# Glutamate, Aspartate and a Greasy Edge: A Nanobody on a PIN Domain Protein

Our target is a PIN domain-containing protein from Gammaproteobacteria. PIN domains are often nucleases, and the sequence here may be one domain of a longer protein.

Target sequence: MTQAQWVVDASALLAAIHNEPGGTYVQQSIDHCVISAVNWSEVLQKLDKSGVEVNKIDTSLKALGLTVTNFTEEDAHLSASLWATCKVLGLSLADRACLATAIRLRTKVITADHAWKKLEIDIQIHLIR

The binder is a nanobody, a single antibody domain that reaches its target mainly through three loops, CDR1 to CDR3. Residues are numbered straight along each chain, not by an antibody scheme.

Starting nanobody: QVQLVETGGGLVQAGGSLRLSCAASGRDFGLLAVAWFRQAPGTEREFVALIGRFGKTKYADSVKGRFVISRDNDKNMAYLQMNSLKSEDTAIYYCGASDSILYGGLLRPESYDYWGQGTQVTVSS

The two are predicted to dock like this:
């Protein structure tokens, strides 16, 4: 199930978890989804804050095929190179980690954040809503 | 490790059309941004058009509406359809390819790691 993969940011994965508009796309393709450990940290933090049992969600999503990938030194270099372009749109280090992961894996990124469509970078961006 | 070869240049009357081709050999052209640059005698290479890995295009103002860049990753080819040619379009046209993902930098020839030998386009009045 690793041949056709794409990267999700925290907003897209949370939309799937909370049944928000557009979340069905991610739900139906969760076994194709890869998330950076940086963005995984964002998801887990938000779920913990809202009282969700984080270990249960972690186990369940991985059993459905979600892949969590490490933030590598290559990702750090890519993230740094994206800073000037991303800061114009207010995108965080965590957003750049997501973009770096998609660049490294040579695949598209899935997000709910419309600001990403304004990025002047050569990456395929899919908005779930 | 990517070799680029341009074809399709030649002599054409003003108002005419030409289609340039850029053939890549070696590793996967689909992993690279592709651009056309041109150079008239006594000038530096000038940006003409680029196409990203996923089909997004950008054009120099001087060619916008007249030129169309495209790519066929399955055939490792890129194309520049040049319509409504003017004498000012006379130049050697170069195909370039880059690992860069930053569109701002891709307007500059320094961002391109691979170049073809160029093909002459001459527009007569």
């Amino acid at each position: 199930m690793t041949q056709a993969q794409w990267v999700v940011d925290a907003s897209a994965l949370l939309a799937a978890i909370h049944n928000e508009p557009g979340g069905t796309y991610v739900q139906q393709s969760i076994d194709h989804c890869v998330i950076s450990a940086v963005n995984w940290s964002e998801v887990l933090q938000k779920l913990d804050k809202s009282g969700v049992e984080v270990n249960k969600i972690d186990t369940s999503l991985k059993a459905l095929g979600l892949t969590v990938t490490n933030f590598t030194e290559e990702d750090a270099h890519l993230s740094a190179s994206l800073w000037a372009t991303c800061k114009v749109l207010g995108l965080s280090l965590a957003d750049r980690a997501c973009l770096a992961t998609a660049i490294r894996l040579r695949t598209k990124v899935i997000t709910a954040d419309h600001a990403w469509k304004k990025l002047e970078i050569d990456i395929q961006i899919h908005l779930i809503r | 490790q990517v070799q680029l070869v341009e074809t399709g240049g030649g002599l054409v009357q003003a108002g005419g059309s030409l289609r340039l081709s850029c053939a890549a050999s070696g590793r996967d052209f689909g992993l690279l941004a592709v651009a056309w640059f041109r150079q008239a005698p006594g000038t530096e290479r000038e940006f003409v058009a680029l196409i990203g890995r996923f089909g997004k295009t950008k054009y120099a103002d001087s060619v916008k509406g007249r030129f169309v860049i495209s790519r066929d990753n399955d055939k490792n080819m890129a194309y520049l359809q040049m319509n409504s040619l003017k004498s000012e379009d006379t130049a050697i046209y170069y195909c370039g390819a880059s690992d860069s993902i930053l569109y701002g930098g891709l307007l500059r020839p320094e961002s391109y790691d691979y170049w073809g030998q160029g093909t002459q386009v001459t527009v007569s009045s």

Nothing here has been measured: the structures, the contacts and every ranking are computed.

Let's look at how the starting design sits. It faces a target stretch running from Glu120 to Gln124, with Ile103 and Arg106 close by. Glu120 and Asp122 carry negative charge; Ile121 and Ile123 are greasy. From CDR2, binder Arg53 forms a salt bridge and a backbone hydrogen bond with Asp122, Lys56 and Lys58 pair with Glu120, and Phe54 covers Ile123 and Gln124. From CDR3, Ile101 lies against Ile103 and Tyr103 spans Glu120 to Asp122. In CDR1, Leu31 rests on Arg106, while Arg27 sits near that same arginine, like charge facing like.

Each design below changes the incumbent, the best design at that point.

## Gly52Pro

The first mutation puts proline at position 52 in CDR2, and the design ranks far worse. Gly52 makes only slight contact with target Asp122. With proline, the model finds no placement it can trust, so there are no new contacts to compare. A likely reason is that proline is bulkier and stiffer than glycine. The incumbent stays.

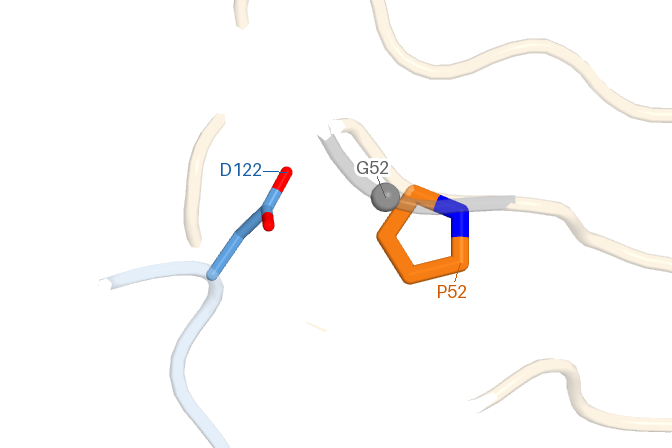
Close-up of Gly52Pro near target Asp122, with the old side chain in gray, the new one in orange and the target in blue. Here and below, any dashes link polar atoms that lie close in one sampled model; a bond that most other predictions lack is treated as absent in the text.

## Gly52Met

Same position, now a long, flexible side chain. This design also ranks far lower than the incumbent. The glycine's light touch on Asp122 gives way to an uncertain placement. Methionine is flexible where proline is rigid, so added bulk may be the shared problem. Glycine stays.

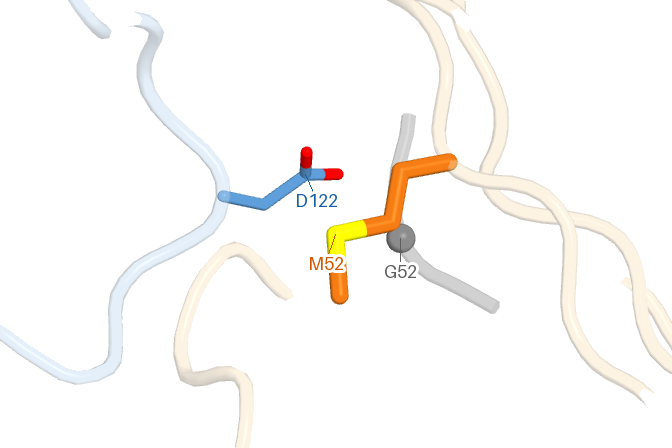
Close-up of Gly52Met, with target Asp122 drawn.

## Tyr103His

We move to CDR3, where histidine replaces tyrosine; the predicted loss is large. Tyr103 lies along Glu120, Ile121 and Asp122, shares a backbone-to-backbone hydrogen bond with Glu120, and adds a side-chain hydrogen bond to Asp122. The histidine version has no reliable pose. Histidine is aromatic too, but its ring is smaller and has no hydroxyl, which may be why it cannot stand in. Tyrosine is kept.

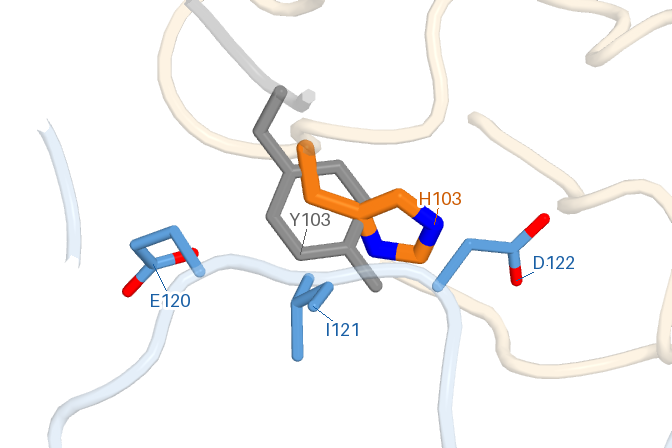
Close-up of Tyr103His, with target Glu120, Ile121 and Asp122 drawn.

## Lys58Ser

In CDR2, serine takes the place of lysine, and the design is predicted to bind far worse. Lys58 forms a salt bridge with target Glu120. Serine is short and neutral, so it cannot supply that charge pairing, a plausible cause of the loss. The model gives no dependable arrangement for the mutant, and Lys58 remains.

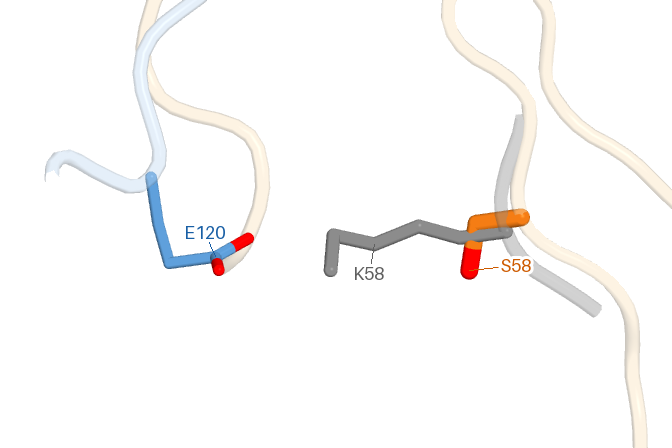
Close-up of Lys58Ser, with target Glu120 drawn.

## Tyr103Gly

Back to position 103, with the side chain removed altogether. Again the design ranks far worse. Everything the tyrosine side chain offers to Ile121 and Asp122 goes with it, and the binder's placement becomes unreliable. The missing ring and hydroxyl probably matter here. The incumbent is unchanged.

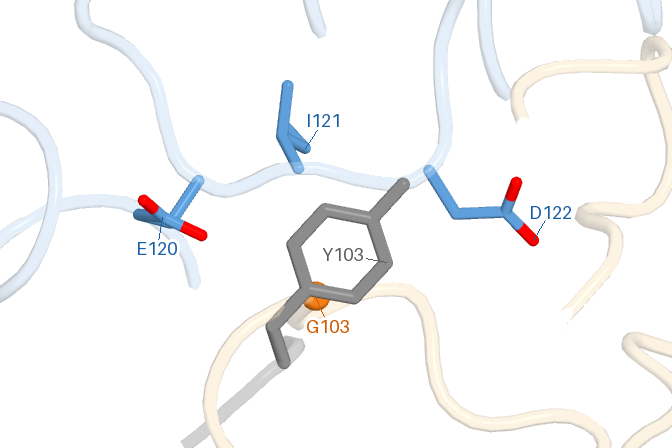
Close-up of Tyr103Gly, with target Glu120, Ile121 and Asp122 drawn.

## Arg53Thr

Threonine replaces arginine in CDR2, with a large predicted loss. Arg53 lies against Asp122, bridges to it through opposite charge, and adds a hydrogen bond from its own backbone. Threonine is neutral, so the salt bridge has to go, which likely contributes to the drop. No trustworthy pose emerges, and arginine stays.

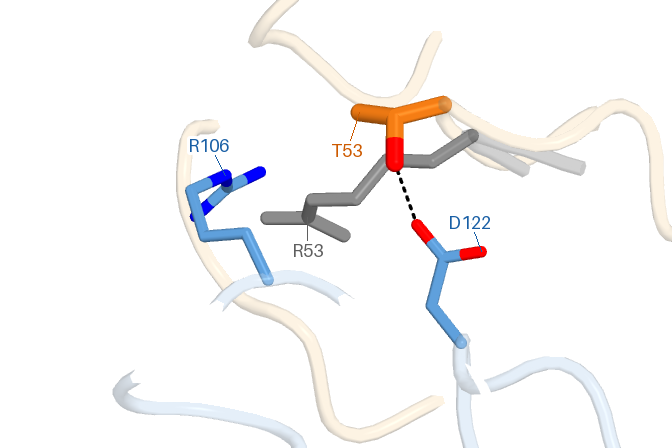
Close-up of Arg53Thr, with target Arg106 and Asp122 drawn.

## Tyr103Gln

Glutamine is polar and can form hydrogen bonds, yet this design too ranks far below the incumbent. The tyrosine it replaces combines hydrogen bonding with a broad aromatic face across Glu120 to Asp122. Glutamine has no ring, so polarity alone may not be enough. The computed complex is not settled, and Tyr103 stays.

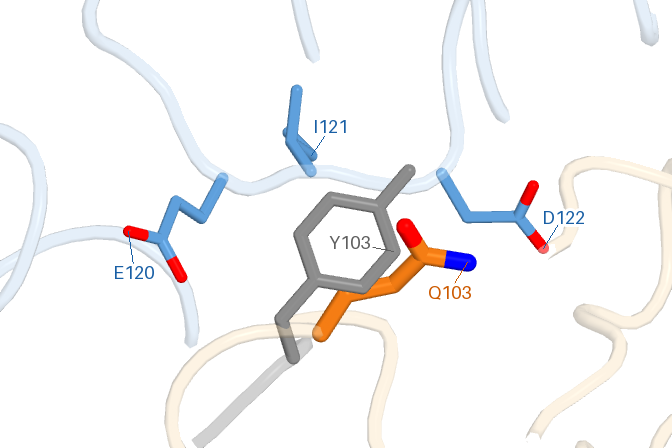
Close-up of Tyr103Gln, with target Glu120, Ile121 and Asp122 drawn.

## Phe54Arg

Here a greasy CDR2 residue becomes a charged one, and the design ranks far worse. Phe54 covers target Ile123 and Gln124. Arginine brings a positive charge to a spot beside a greasy isoleucine, a poor exchange on simple polarity grounds. The model cannot place this version with confidence. Phenylalanine is retained.

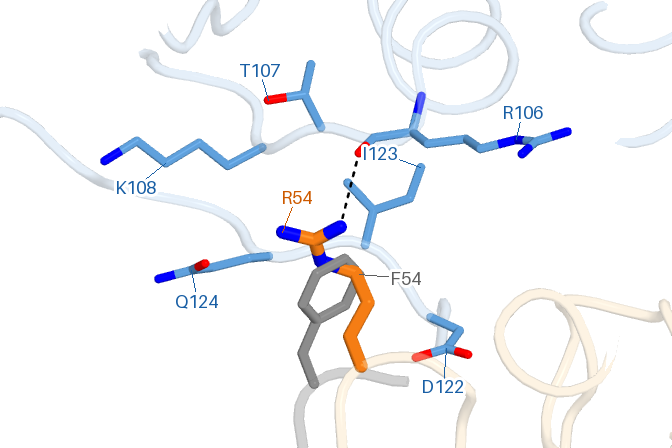
Close-up of Phe54Arg, with target Arg106, Thr107, Lys108, Asp122, Ile123 and Gln124 drawn.

## Ile101Phe

In CDR3, phenylalanine replaces isoleucine, and this design ranks better. Ile101 rests on target Ile103 and shares a backbone-to-backbone hydrogen bond with Asp122. Phe101 keeps both and also lies against Asp122, as Phe54 now does. The larger aromatic side chain plausibly covers more of the target. Phe101 is carried forward in the new incumbent.

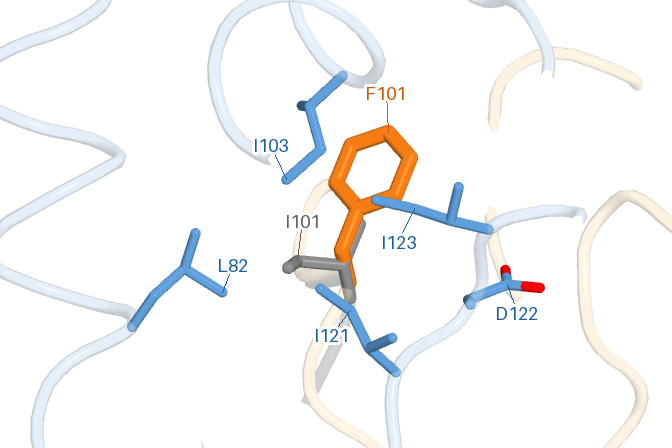
Close-up of Ile101Phe, with target Leu82, Ile103, Ile121, Asp122 and Ile123 drawn.

## Phe54Ile

Position 54 again, this time swapping one greasy side chain for a smaller one. It is predicted to bind better than the incumbent. Ile54 still covers Ile123 and Gln124; its side chain no longer rests on Asp122, but its backbone now hydrogen-bonds there. Lys56 also shows its salt bridge with Glu120. Isoleucine may suit the spot because it stays greasy while taking less room. Ile54 joins Phe101 in the incumbent.

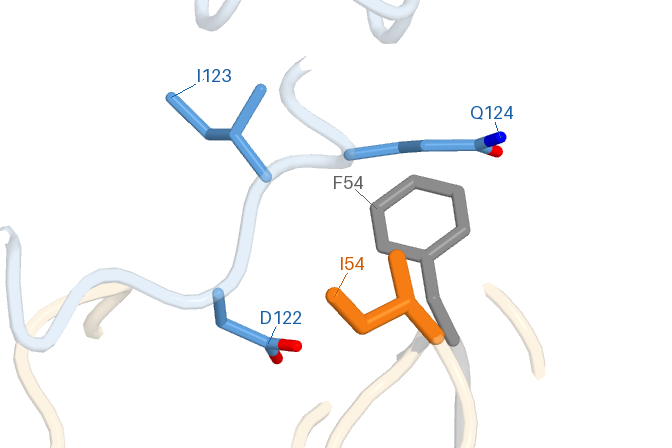
Close-up of Phe54Ile, with target Asp122, Ile123 and Gln124 drawn.

## Phe101Asp

An acid now replaces the phenylalanine at 101, and the design ranks far worse. Phe101 lies against Ile103 and Asp122. Aspartate would put negative charge beside a greasy residue and a like-charged one, which probably explains the trouble. The pose is not dependable, and Phe101 stays.

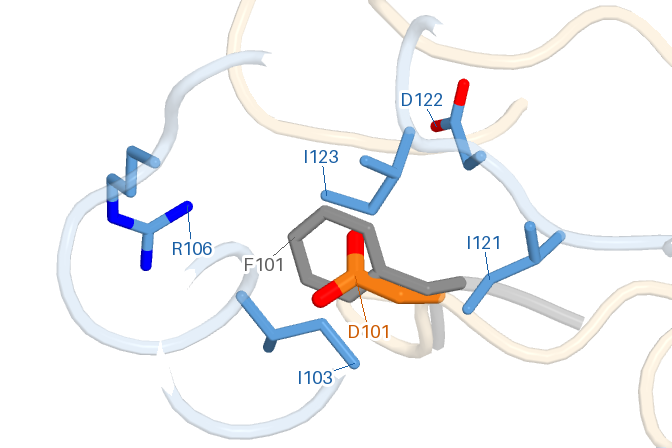
Close-up of Phe101Asp, with target Ile103, Arg106, Ile121, Asp122 and Ile123 drawn.

## Gly52Met with Phe101 and Ile54 in place

Methionine returns to position 52 on the updated background, and again it ranks far lower. This time the contacts are visible. Met52 and Ile54 both lie against Asp122, but Tyr103 loses its side-chain hydrogen bond to that residue. Greasy contact with a charged aspartate may be a poor substitute for that bond. Gly52 stays.

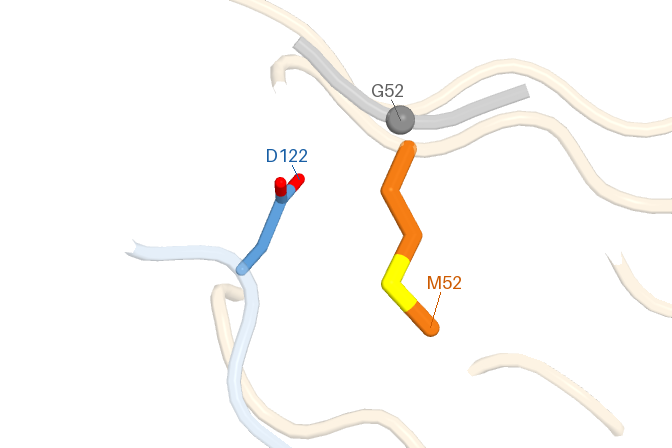
Close-up of Gly52Met in the newer background, with target Asp122 drawn.

## Ser100Lys and Gly105Pro

Two CDR3 mutations arrive together, and the pair ranks better. Neither position holds a steady contact with the target, before or after. The gains are at their neighbors: Leu102 now rests on target Leu82, and the Tyr103 side chain hydrogen-bonds to the backbone of Ile121. Perhaps the pair changes how the loop is held, but nothing separates one mutation's share from the other's. Both are carried forward.

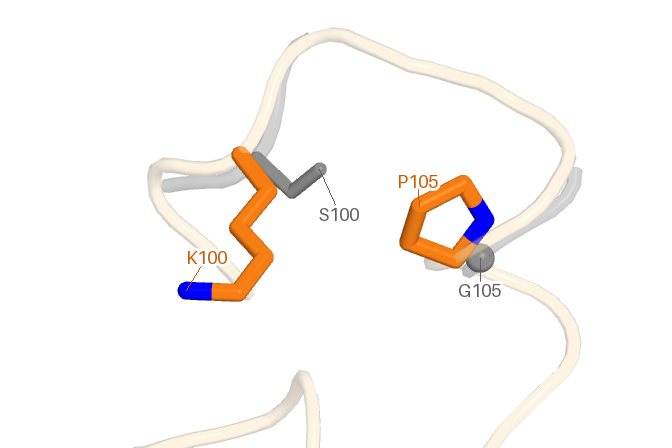
Close-up of Ser100Lys and Gly105Pro, with no target residue close enough to be drawn.

## Phe101Ile

This mutation restores the starting residue at 101, now in the improved background, and the design ranks worse. Ile101 still touches Ile103 and Asp122, adds Ile121, and keeps the backbone hydrogen bond. Even the like-charge approach of Arg27 to Arg106 disappears. The listed contacts therefore don't explain the loss, though it agrees with the earlier gain from phenylalanine. Phe101 stays.

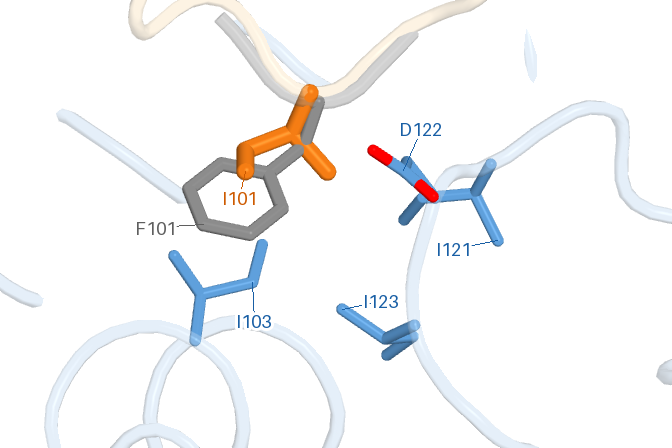
Close-up of Phe101Ile, with target Ile103, Ile121, Asp122 and Ile123 drawn.

## Gly52Met and Leu102Val

Met52 comes back, paired with a trimmed side chain at 102, and the predicted loss is large. Leu102 touches Leu82, Thr85 and Ile121; the shorter valine keeps only Thr85. Tyr103 loses its contact with Ile121 and its side-chain hydrogen bonds to Ile121's backbone and to Asp122. Met52 ranks far worse by itself in earlier backgrounds, so valine's own share stays unknown. Neither mutation is kept.

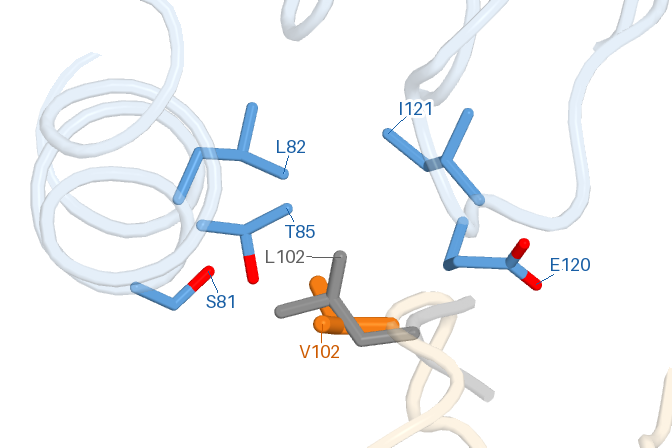
Close-up of Leu102Val, with target Ser81, Leu82, Thr85, Glu120 and Ile121 drawn.

## Ser98Thr and Phe101Ile

Isoleucine at 101 now comes with threonine at 98, and the pair ranks far worse. Position 98 has no steady target contact either way. However, Leu102 loses Leu82, and Tyr103 loses its hydrogen bond to the Ile121 backbone. Phe101Ile alone ranks worse, but not far worse, against this same incumbent, so Thr98 seems to deepen the loss, perhaps indirectly through the loop. The incumbent holds.

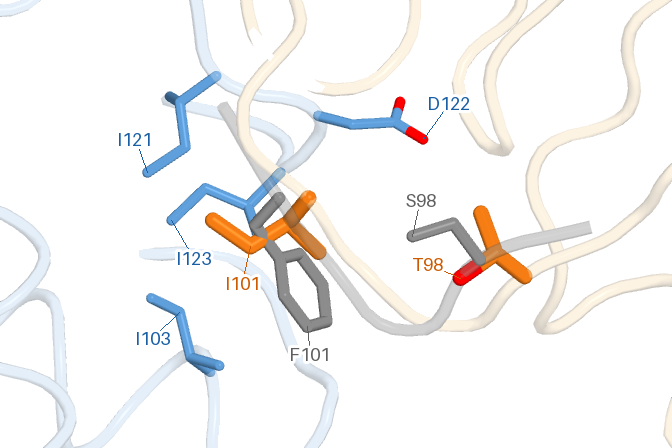
Close-up of Phe101Ile and Ser98Thr, with target Ile103, Ile121, Asp122 and Ile123 drawn.

## Tyr103Pro

Proline replaces tyrosine at 103, and the design is predicted to bind far worse. In the incumbent, Tyr103 touches Glu120, Ile121 and Asp122 and hydrogen-bonds with all three. Proline has neither the aromatic ring nor the hydroxyl, a probable part of the problem. Its placement is unreliable, and Tyr103 stays.

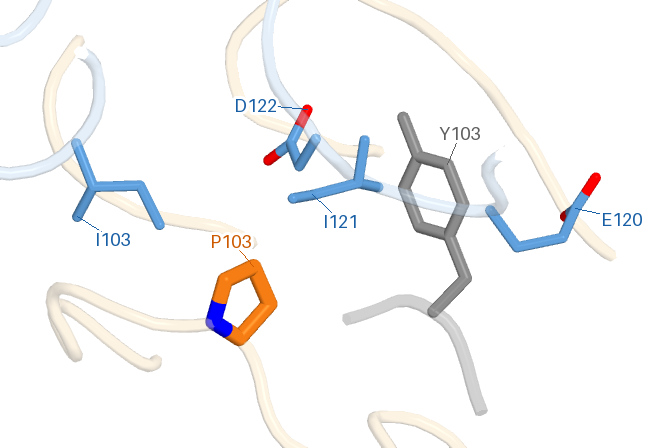
Close-up of Tyr103Pro, laid onto the earlier design's pose, with target Ile103, Glu120, Ile121 and Asp122 drawn.

## The design that stands

The overall best carries Phe54Ile, Ser100Lys, Ile101Phe and Gly105Pro. It ranks far better than the starting design, and its modelled interface is confident.

Final nanobody: QVQLVETGGGLVQAGGSLRLSCAASGRDFGLLAVAWFRQAPGTEREFVALIGRIGKTKYADSVKGRFVISRDNDKNMAYLQMNSLKSEDTAIYYCGASDKFLYGPLLRPESYDYWGQGTQVTVSS

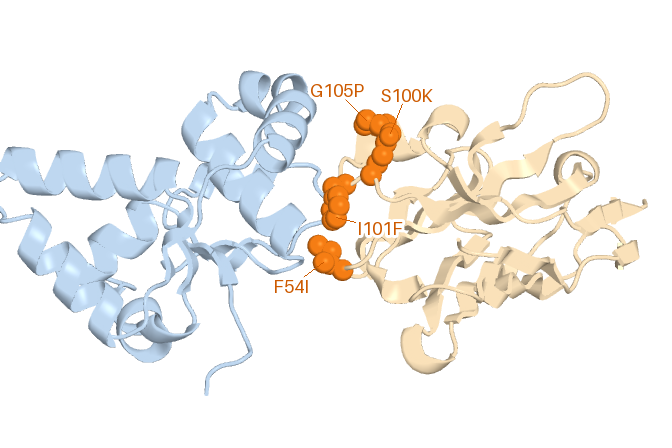
The whole final complex, with the target in pale blue, the binder in pale orange and the side chains that differ from the start as orange spheres.

## What this target wants from a binder

The predictions favor a binder that answers the target's acids with positive charge and its isoleucines with greasy surface. Arg53 faces Asp122 and Lys58 faces Glu120; the one neutral replacement tried at each ranks far worse. Lys56 can also pair with Glu120, but that contact is absent from the final interface and the position is untested.

Tyr103 is the most thoroughly probed position. Histidine, glycine, glutamine and proline all rank far worse, so the predictions favor a side chain with both a large aromatic ring and a hydroxyl.

At 54, a greasy residue is favored, isoleucine over phenylalanine, with arginine far behind. At 101, phenylalanine beats isoleucine in both backgrounds, and aspartate fares badly. Position 52 favors glycine: proline and methionine both rank far worse.

Some lessons stay tentative. Leu102 makes useful-looking greasy contacts, but valine is tried there only alongside Met52. Lys100 and Pro105 help as a pair, with no way to split the credit. Ser98 looks better left alone, on one indirect comparison.

What to avoid, then, is bulk at 52, charge at the greasy positions 54 and 101, and the loss of positive charge opposite Glu120 and Asp122. Arg27, still close to target Arg106, is an untested spot where like charges meet.